The target is the chaperone NapD from Sporomusaceae: MAISSMIIQPVTDSISMVSQALSAISGITVHSVSPKQEIIIVVEAASLTQVNEVARTIEVIPGVLGVFPTYITTADEQEDRIS

The starting design is a 78-residue minibinder: SNLSRMPPQPYFLLFGGRIIGVLLVPQSPEVLSANIVVAKKAIRQLSGDSEEDRELKRMLEEQLEEMEEEYREMIAEQ

Co-folded model of the target and the binder:
Amino acid sequence: MAISSMIIQPVTDSISMVSQALSAISGITVHSVSPKQEIIIVVEAASLTQVNEVARTIEVIPGVLGVFPTYITTADEQEDRIS
Amino acid sequence: SNLSRMPPQPYFLLFGGRIIGVLLVPQSPEVLSANIVVAKKAIRQLSGDSEEDRELKRMLEEQLEEMEEEYREMIAEQ
Repeated sequence: MAISSMIIQPVTDSISMVSQALSAISGITVHSVSPKQEIIIVVEAASLTQVNEVARTIEVIPGVLGVFPTYITTADEQEDRIS
Repeated sequence: SNLSRMPPQPYFLLFGGRIIGVLLVPQSPEVLSANIVVAKKAIRQLSGDSEEDRELKRMLEEQLEEMEEEYREMIAEQ
């Protein structure tokens, strides 16, 4: 299990649209919107790899300019997925 | 190369395939509040009684205490 917070920077005037798109993705909670028009989310996923895949999915959402993870934990990660 | 240079600073801890890391220094109470939520969720998921789980939990609790103190300072300045 991996848990991360992220800053999402939307295009001007797209906060509502982007927030709705983010809320529709499993494992994402929209935490708040900052006064600087940044959307702050919490992501829960099965692994760090899946957290990274979620970030890449968010990057291609229409209206997203940037995705910046801010804090990350892996509380119960398998030591090696390929072995 | 220097871990004691400046606080707060980004860092990663690797512990039995587990990672805990501040990736960006929080500059707003909203970001810091989200980081606090993440740490609390991670602590809640550590239900094992192994020495590794207890040590990881202590590390998370220390980070959480630091973040909560920083959050109180930010709010007090508003």

The site lies along the edge and across one face of the target's β-sheet. The binder's second strand and the loop after it make backbone hydrogen bonds with target T70, I72 and T74. Its first helix covers the sheet, setting V31 against target I7 and I40, V38 against target I3 and V42, and K41 in a salt bridge with target E44. Side chains from the strand and both helices gather around target Y71.

All structures and effects described here come from computation, not measurement. Each trial makes swaps in the parent sequence, meaning the best binder so far, and is compared with it.

## Trial 1: G17N + Q63I

With G17N + Q63I, the design ranks lower than the start. Binder Q63 hydrogen-bonds to target Y71 and rests against its ring, whereas isoleucine has no polar tip and only grazes it. Binder G17 brushes target T74 and E77, and asparagine finds no lasting partner. The binder's A39 also loses contact with Y71, so looser packing around that tyrosine may contribute.

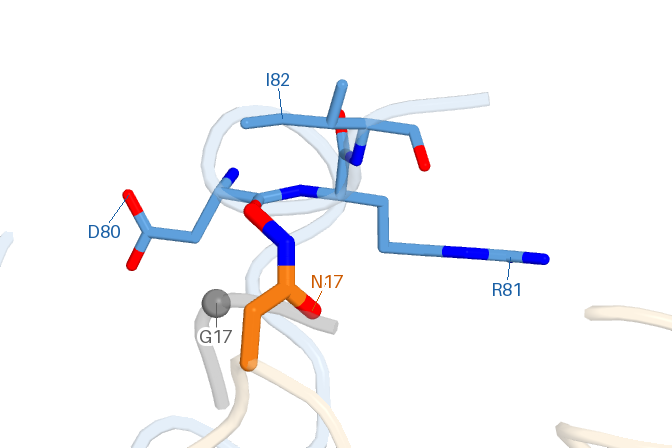
G17N with target D80, R81 and I82, showing the old residue in gray, the new in orange and the target's residues in blue. Dashes in these pictures mark polar contacts in a single prediction; the text counts only contacts that most of the models share.

## Trial 2: V38H + A42I

V38H + A42I gives a far poorer predicted binder. In the parent sequence, V38 nestles among target I3, S4, S5, V42 and Y71, while A42, a helical turn away, meets target T73. The variant cannot be placed reliably, so its contacts are unknown. Larger side chains on this face plausibly keep the helix from settling on the sheet.

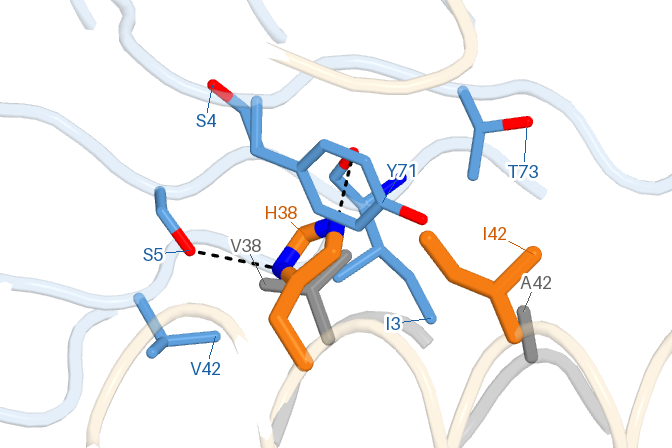
V38H + A42I with target I3, S4, S5, V42, Y71 and T73.

## Trial 3: L24V + K41Y

L24V + K41Y comes out behind in the prediction. Valine preserves the backbone bond and packing of binder L24 with target T70. Tyrosine at 41 still lies against target I3, V42 and E44, but without lysine's positive charge it cannot form the salt bridge. That loss is a likely cost, although binder I19 also gives up its bonds to target T74.

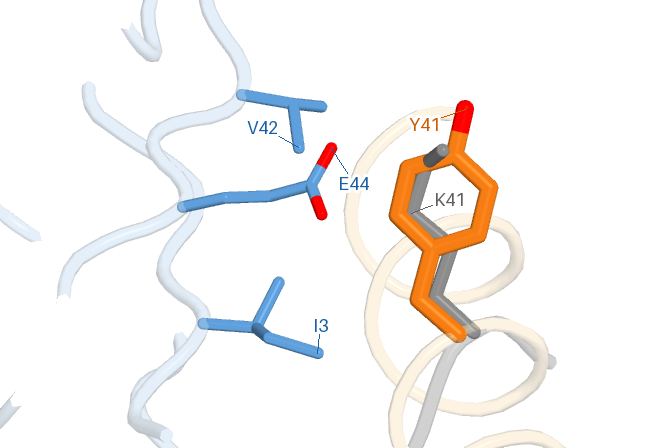
K41Y beside target I3, V42 and E44.

## Trial 4: I19M + L24Y

I19M + L24Y ranks about level with the parent sequence and is not kept. Methionine loses the hydrogen bonds that binder I19 makes with target T74. Tyrosine at 24 retains the backbone bond to target T70 but not the packing. The contacts do not explain why these losses cost so little.

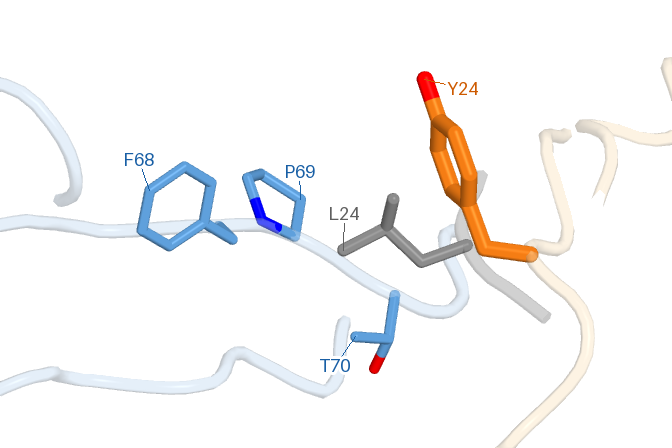
L24Y near target F68, P69 and T70.

## Trial 5: E30N + K41H

E30N + K41H is predicted to impair binding greatly. Binder residue 30 trades packing against target S32 for a hydrogen bond, and binder A34 loses its bond to target H31. Histidine at 41 no longer reaches target V42 and offers target E44 a hydrogen bond in place of a salt bridge. Being shorter and mostly uncharged, it is probably a poor substitute for lysine.

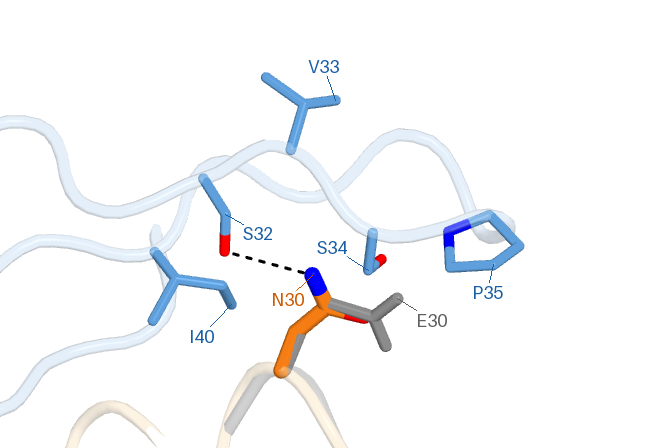
E30N with target S32, V33, S34, P35 and I40.

## Trial 6: L23T + V38I

The L23T + V38I variant underperforms badly in silico. Binder L23 spans target P69, T70 and I72 and pairs with the T70 backbone. The smaller, polar threonine keeps only the packing against T70. Isoleucine at 38 has the same neighbors as valine, though its extra carbon may crowd them. Either swap could account for the drop.

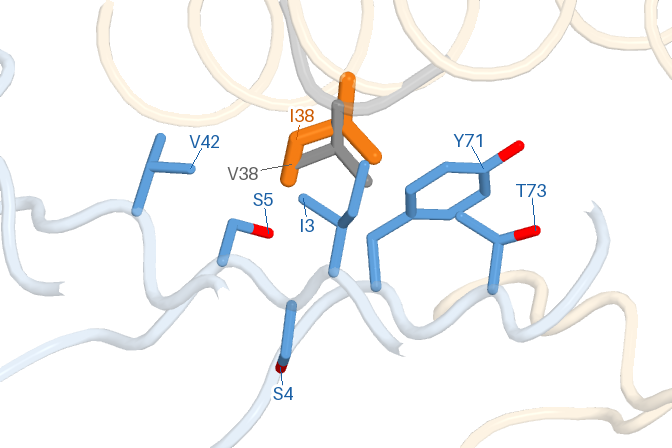
V38I among target I3, S4, S5, V42, Y71 and T73.

## Trial 7: G17V + V22F

G17V + V22F leaves the ranking essentially unchanged, so the parent sequence stays. Phenylalanine at binder position 22 leans on target Y71 as valine does, gaining no new partner from its ring. Valine at 17 only skims target T74. Both positions appear to have room for more bulk in this arrangement.

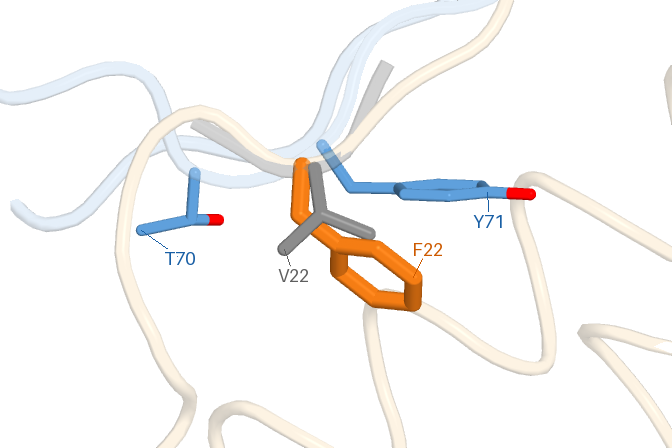
V22F next to target T70 and Y71.

## Trial 8: I19L + L24I

I19L + L24I ranks higher and becomes the parent sequence. Each swap moves a side-chain branch without changing size, and the strand pairing shifts. Target T74 now bonds to the backbone of binder I20 instead of residue 19, and target I72 to binder V22 instead of G21. The new L19 only brushes T74, while I24 keeps the backbone bond to target T70. The altered shapes may let the strand sit more comfortably, but neither swap can be credited alone.

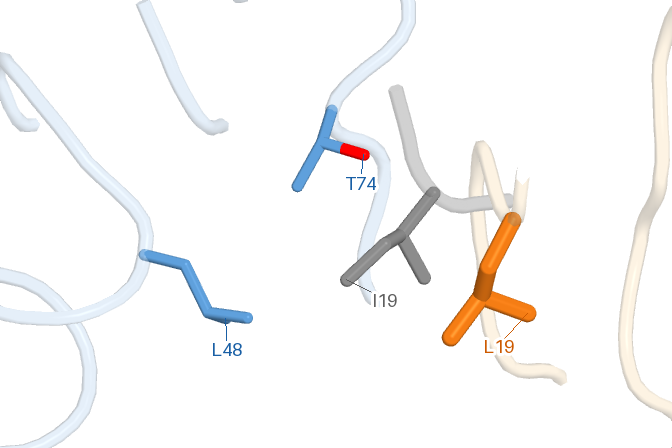
I19L with target L48 and T74.

## Trial 9: V31I + L56M

Adding V31I + L56M puts the design far behind in the prediction. Both binder positions keep their partners: target I7, I40 and T70 for residue 31, and target A75 for residue 56. Elsewhere, binder I20 loses its backbone bond to target T74, and binder N35 regains a bond to T70. These modest changes do not explain so large a fall.

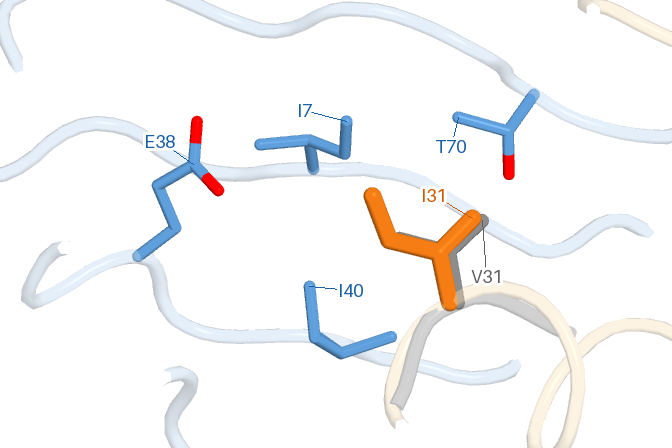
V31I with target I7, E38, I40 and T70.

## Trial 10: V31I + Q63E

V31I + Q63E performs on a par with the parent sequence in silico and is not carried forward. Binder I31 again covers target I7, I40 and T70, while glutamate at 63 loses the hydrogen bond to target Y71, which seems dispensable here. Since V31I is tolerated in this pair, L56M becomes the likelier cause of the fall in trial 9.

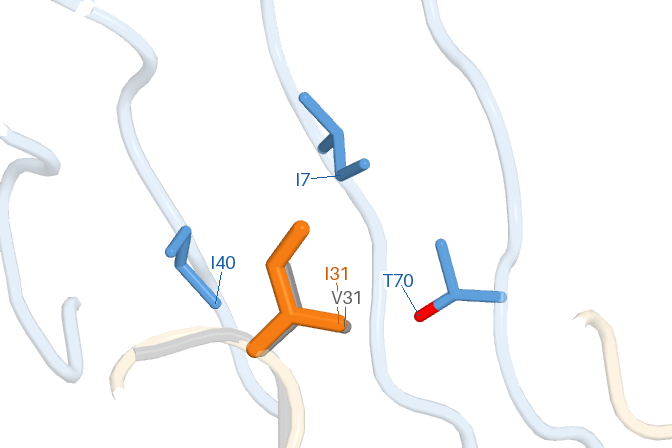
V31I against target I7, I40 and T70.

## Trial 11: G16D + V37T

G16D + V37T makes a poorer predicted binder. Binder V37 rests on target V42, and threonine, with a hydroxyl in place of a methyl, makes only glancing contact with V42 and nearby H31. Binder residue 16 has no stable target partner before or after. The cost may come from reduced hydrophobic packing or from losing a flexible glycine in the loop.

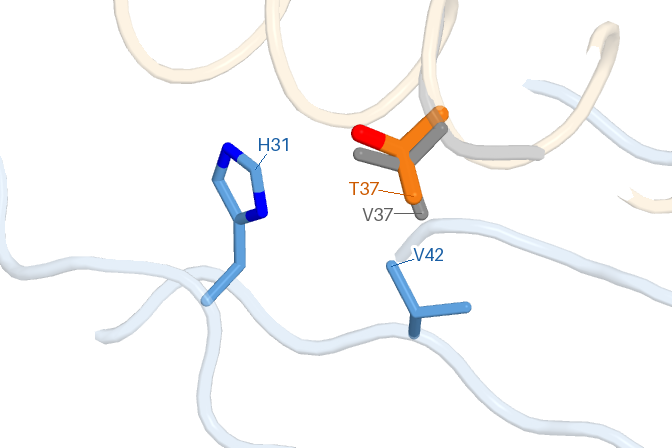
V37T beside target H31 and V42.

## Trial 12: G21W + V38H

With G21W + V38H, the design ranks far lower. No dependable binding arrangement emerges. Binder G21 lies lightly along target I72, T73 and T74, where tryptophan may not fit. V38H has now twice accompanied this result, which suggests that a polar ring is ill suited to valine's place between target I3, V42 and Y71.

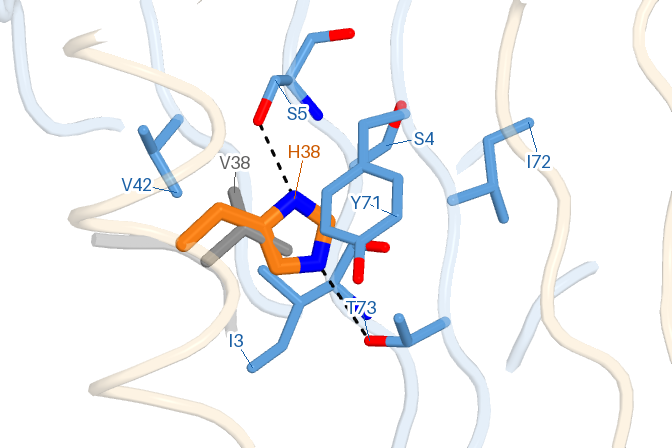
V38H amid target I3, S4, S5, V42, Y71, I72 and T73.

## Trial 13: V22M + E55M

V22M + E55M is predicted to improve binding, and both swaps join the parent sequence. Binder residue 22 exchanges its backbone bond with target I72 for packing against target Y71, a good partner for methionine's flexible, sulfur-containing chain. Residue 55 has no steady contact with the target in either form, so any effect it has is probably indirect.

The strand also rearranges. Binder I20 releases target T74, while binder G17, R18 and L19 gain contacts with target D76, A75 and T73, respectively. This longer grip on the sheet's edge may explain the gain.

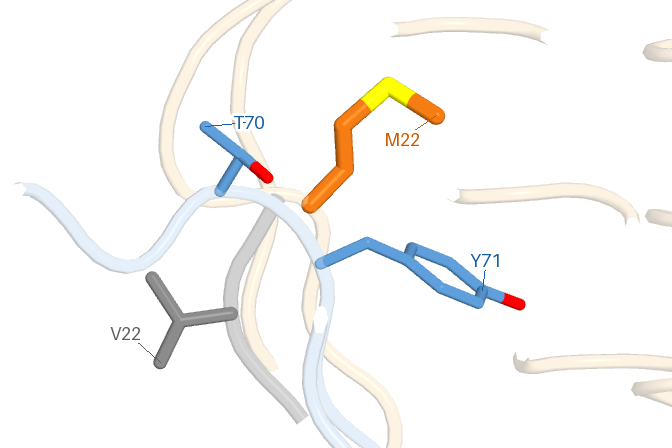
V22M with target T70 and Y71, the old binder superimposed on the new pose.

## Trial 14: I20R + L60F

I20R + L60F underperforms the new parent sequence in silico. Binder I20 lies against target Y71, whereas arginine leaves the ring and hydrogen-bonds with target T74. Phenylalanine at 60 keeps leucine's contact with target T73. The contacts just gained by binder G17, R18 and L19 disappear, suggesting that a hydrophobic residue at 20 helps hold the longer pairing.

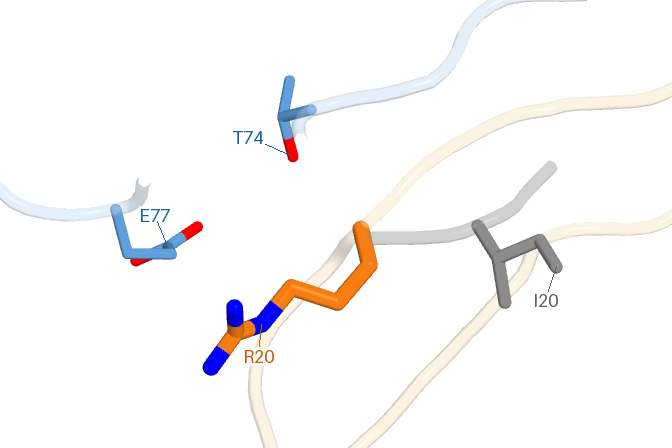
I20R with target T74 and E77, the old binder overlaid on the new pose.

## Trial 15: G16T + L19I

The prediction puts G16T + L19I behind. Binder L19 now touches target I72 and T74 and hydrogen-bonds to T73 and T74. Restoring isoleucine keeps only the T74 contacts, perhaps because a branch next to the backbone fits less well. Threonine at 16 loses glycine's faint contact with target E79, and binder V37 slips off target V42.

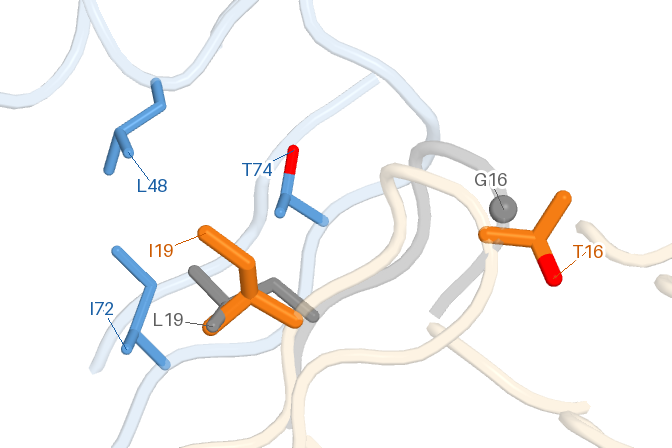
G16T + L19I with target L48, I72 and T74.

## Trial 16: R18I + A42I

R18I + A42I yields a much poorer predicted binder. Isoleucine at 18 still meets target A75 but cannot replace arginine's salt bridge to target E79. At 42, isoleucine presses against target I3, T73 and T74, where alanine makes little contact. Meanwhile, binder L19 and I24 lose bonds to target T73 and T70, so the added bulk may wedge the partners apart.

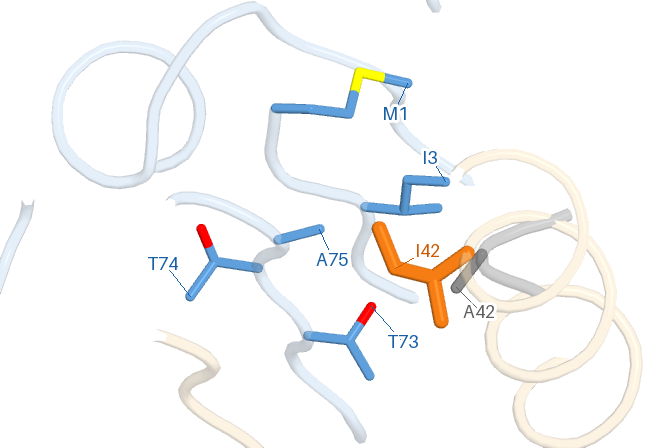
A42I among target M1, I3, T73, T74 and A75.

## Trial 17: L19I + V38A

L19I + V38A ranks lower. Alanine at binder position 38 reaches only target Y71, giving up I3, S4, S5 and V42. Residue 19 leaves the sheet's edge for target I82, and binder G17 and R18 lose target D76 and A75. Designs with smaller and larger residues at 38 have all fallen behind, suggesting that valine matches the space, though each carries another swap.

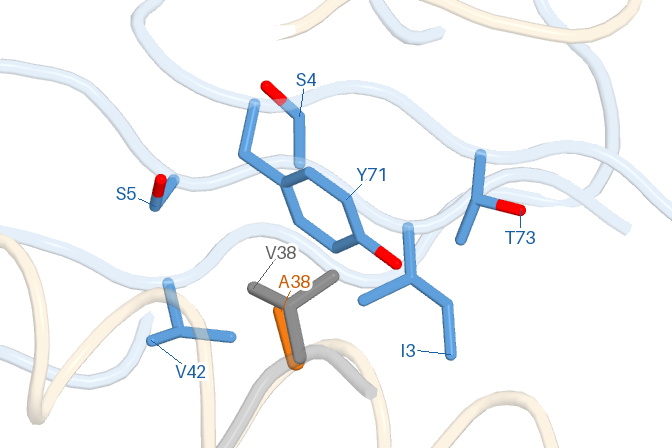
V38A with target I3, S4, S5, V42, Y71 and T73.

## Trial 18: L56N + Q63R

L56N + Q63R is predicted to impair binding severely. Binder L56 only grazes target M1, T73 and T74, and asparagine holds none of them. Residue 63 remains at the fringe of target Y71. Binder G17, R18 and L19 nevertheless lose contacts along the sheet's edge. One possibility, consistent with trial 9, is that leucine at 56 supports the binder's own fold.

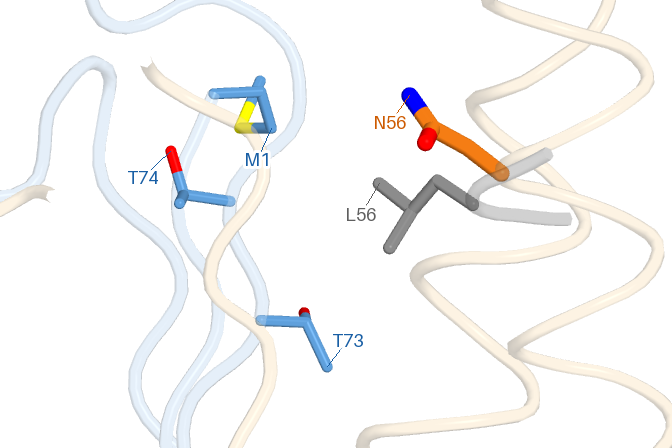
L56N near target M1, T73 and T74.

## Trial 19: G16A + L19I

G16A + L19I underperforms in silico. Isoleucine at 19 bonds to target T74 but lacks leucine's packing there and on target I72. Alanine at 16 has no lasting target contact, and neighboring G17 loses its backbone bond to target D76. Every design replacing binder G16 ranks lower, so the loop may need glycine's freedom, although L19I could also explain this result.

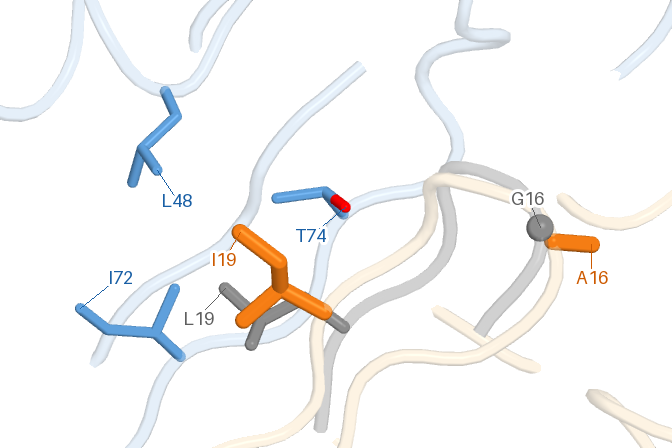
G16A + L19I alongside target L48, I72 and T74.

## The best design and its lessons

The best design comes from trial 13, carries I19L + V22M + L24I + E55M, and ranks far higher than the start: SNLSRMPPQPYFLLFGGRLIGMLIVPQSPEVLSANIVVAKKAIRQLSGDSEEDRMLKRMLEEQLEEMEEEYREMIAEQ

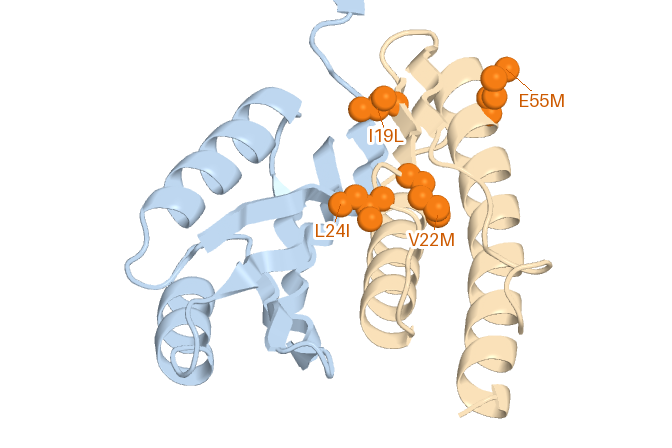
The final complex, with the target pale blue, the binder pale orange and side chains that differ from the start as orange spheres.

The predictions favor a binder whose residues 17 to 24 pair with the target's edge from D76 back to T70. Because swaps always come in pairs, individual preferences are inferences. Along this stretch, they point to arginine at 18 for target E79, leucine at 19 for I72 and T74, isoleucine at 20 and methionine at 22 for Y71, and leucine at 23 for P69, T70 and I72. Position 24 bonds through its backbone and appears more tolerant.

On the binder's first helix, the predictions favor aliphatic side chains of suitable size: valine or isoleucine at 31 over target I7 and I40, valine at 37 on target V42, and especially valine at 38. Polar residues complete this face, with binder S33 bonding to target H31, N35 to target S5, and a positively charged K41 to target E44.

The predictions disfavor enlarging or shrinking binder V38, adding bulk at A42, removing the charges at 18 and 41, and putting polar residues at 20, 23 or 37. They also favor keeping binder G16 and L56, which hardly touch the target but may help position the residues that do.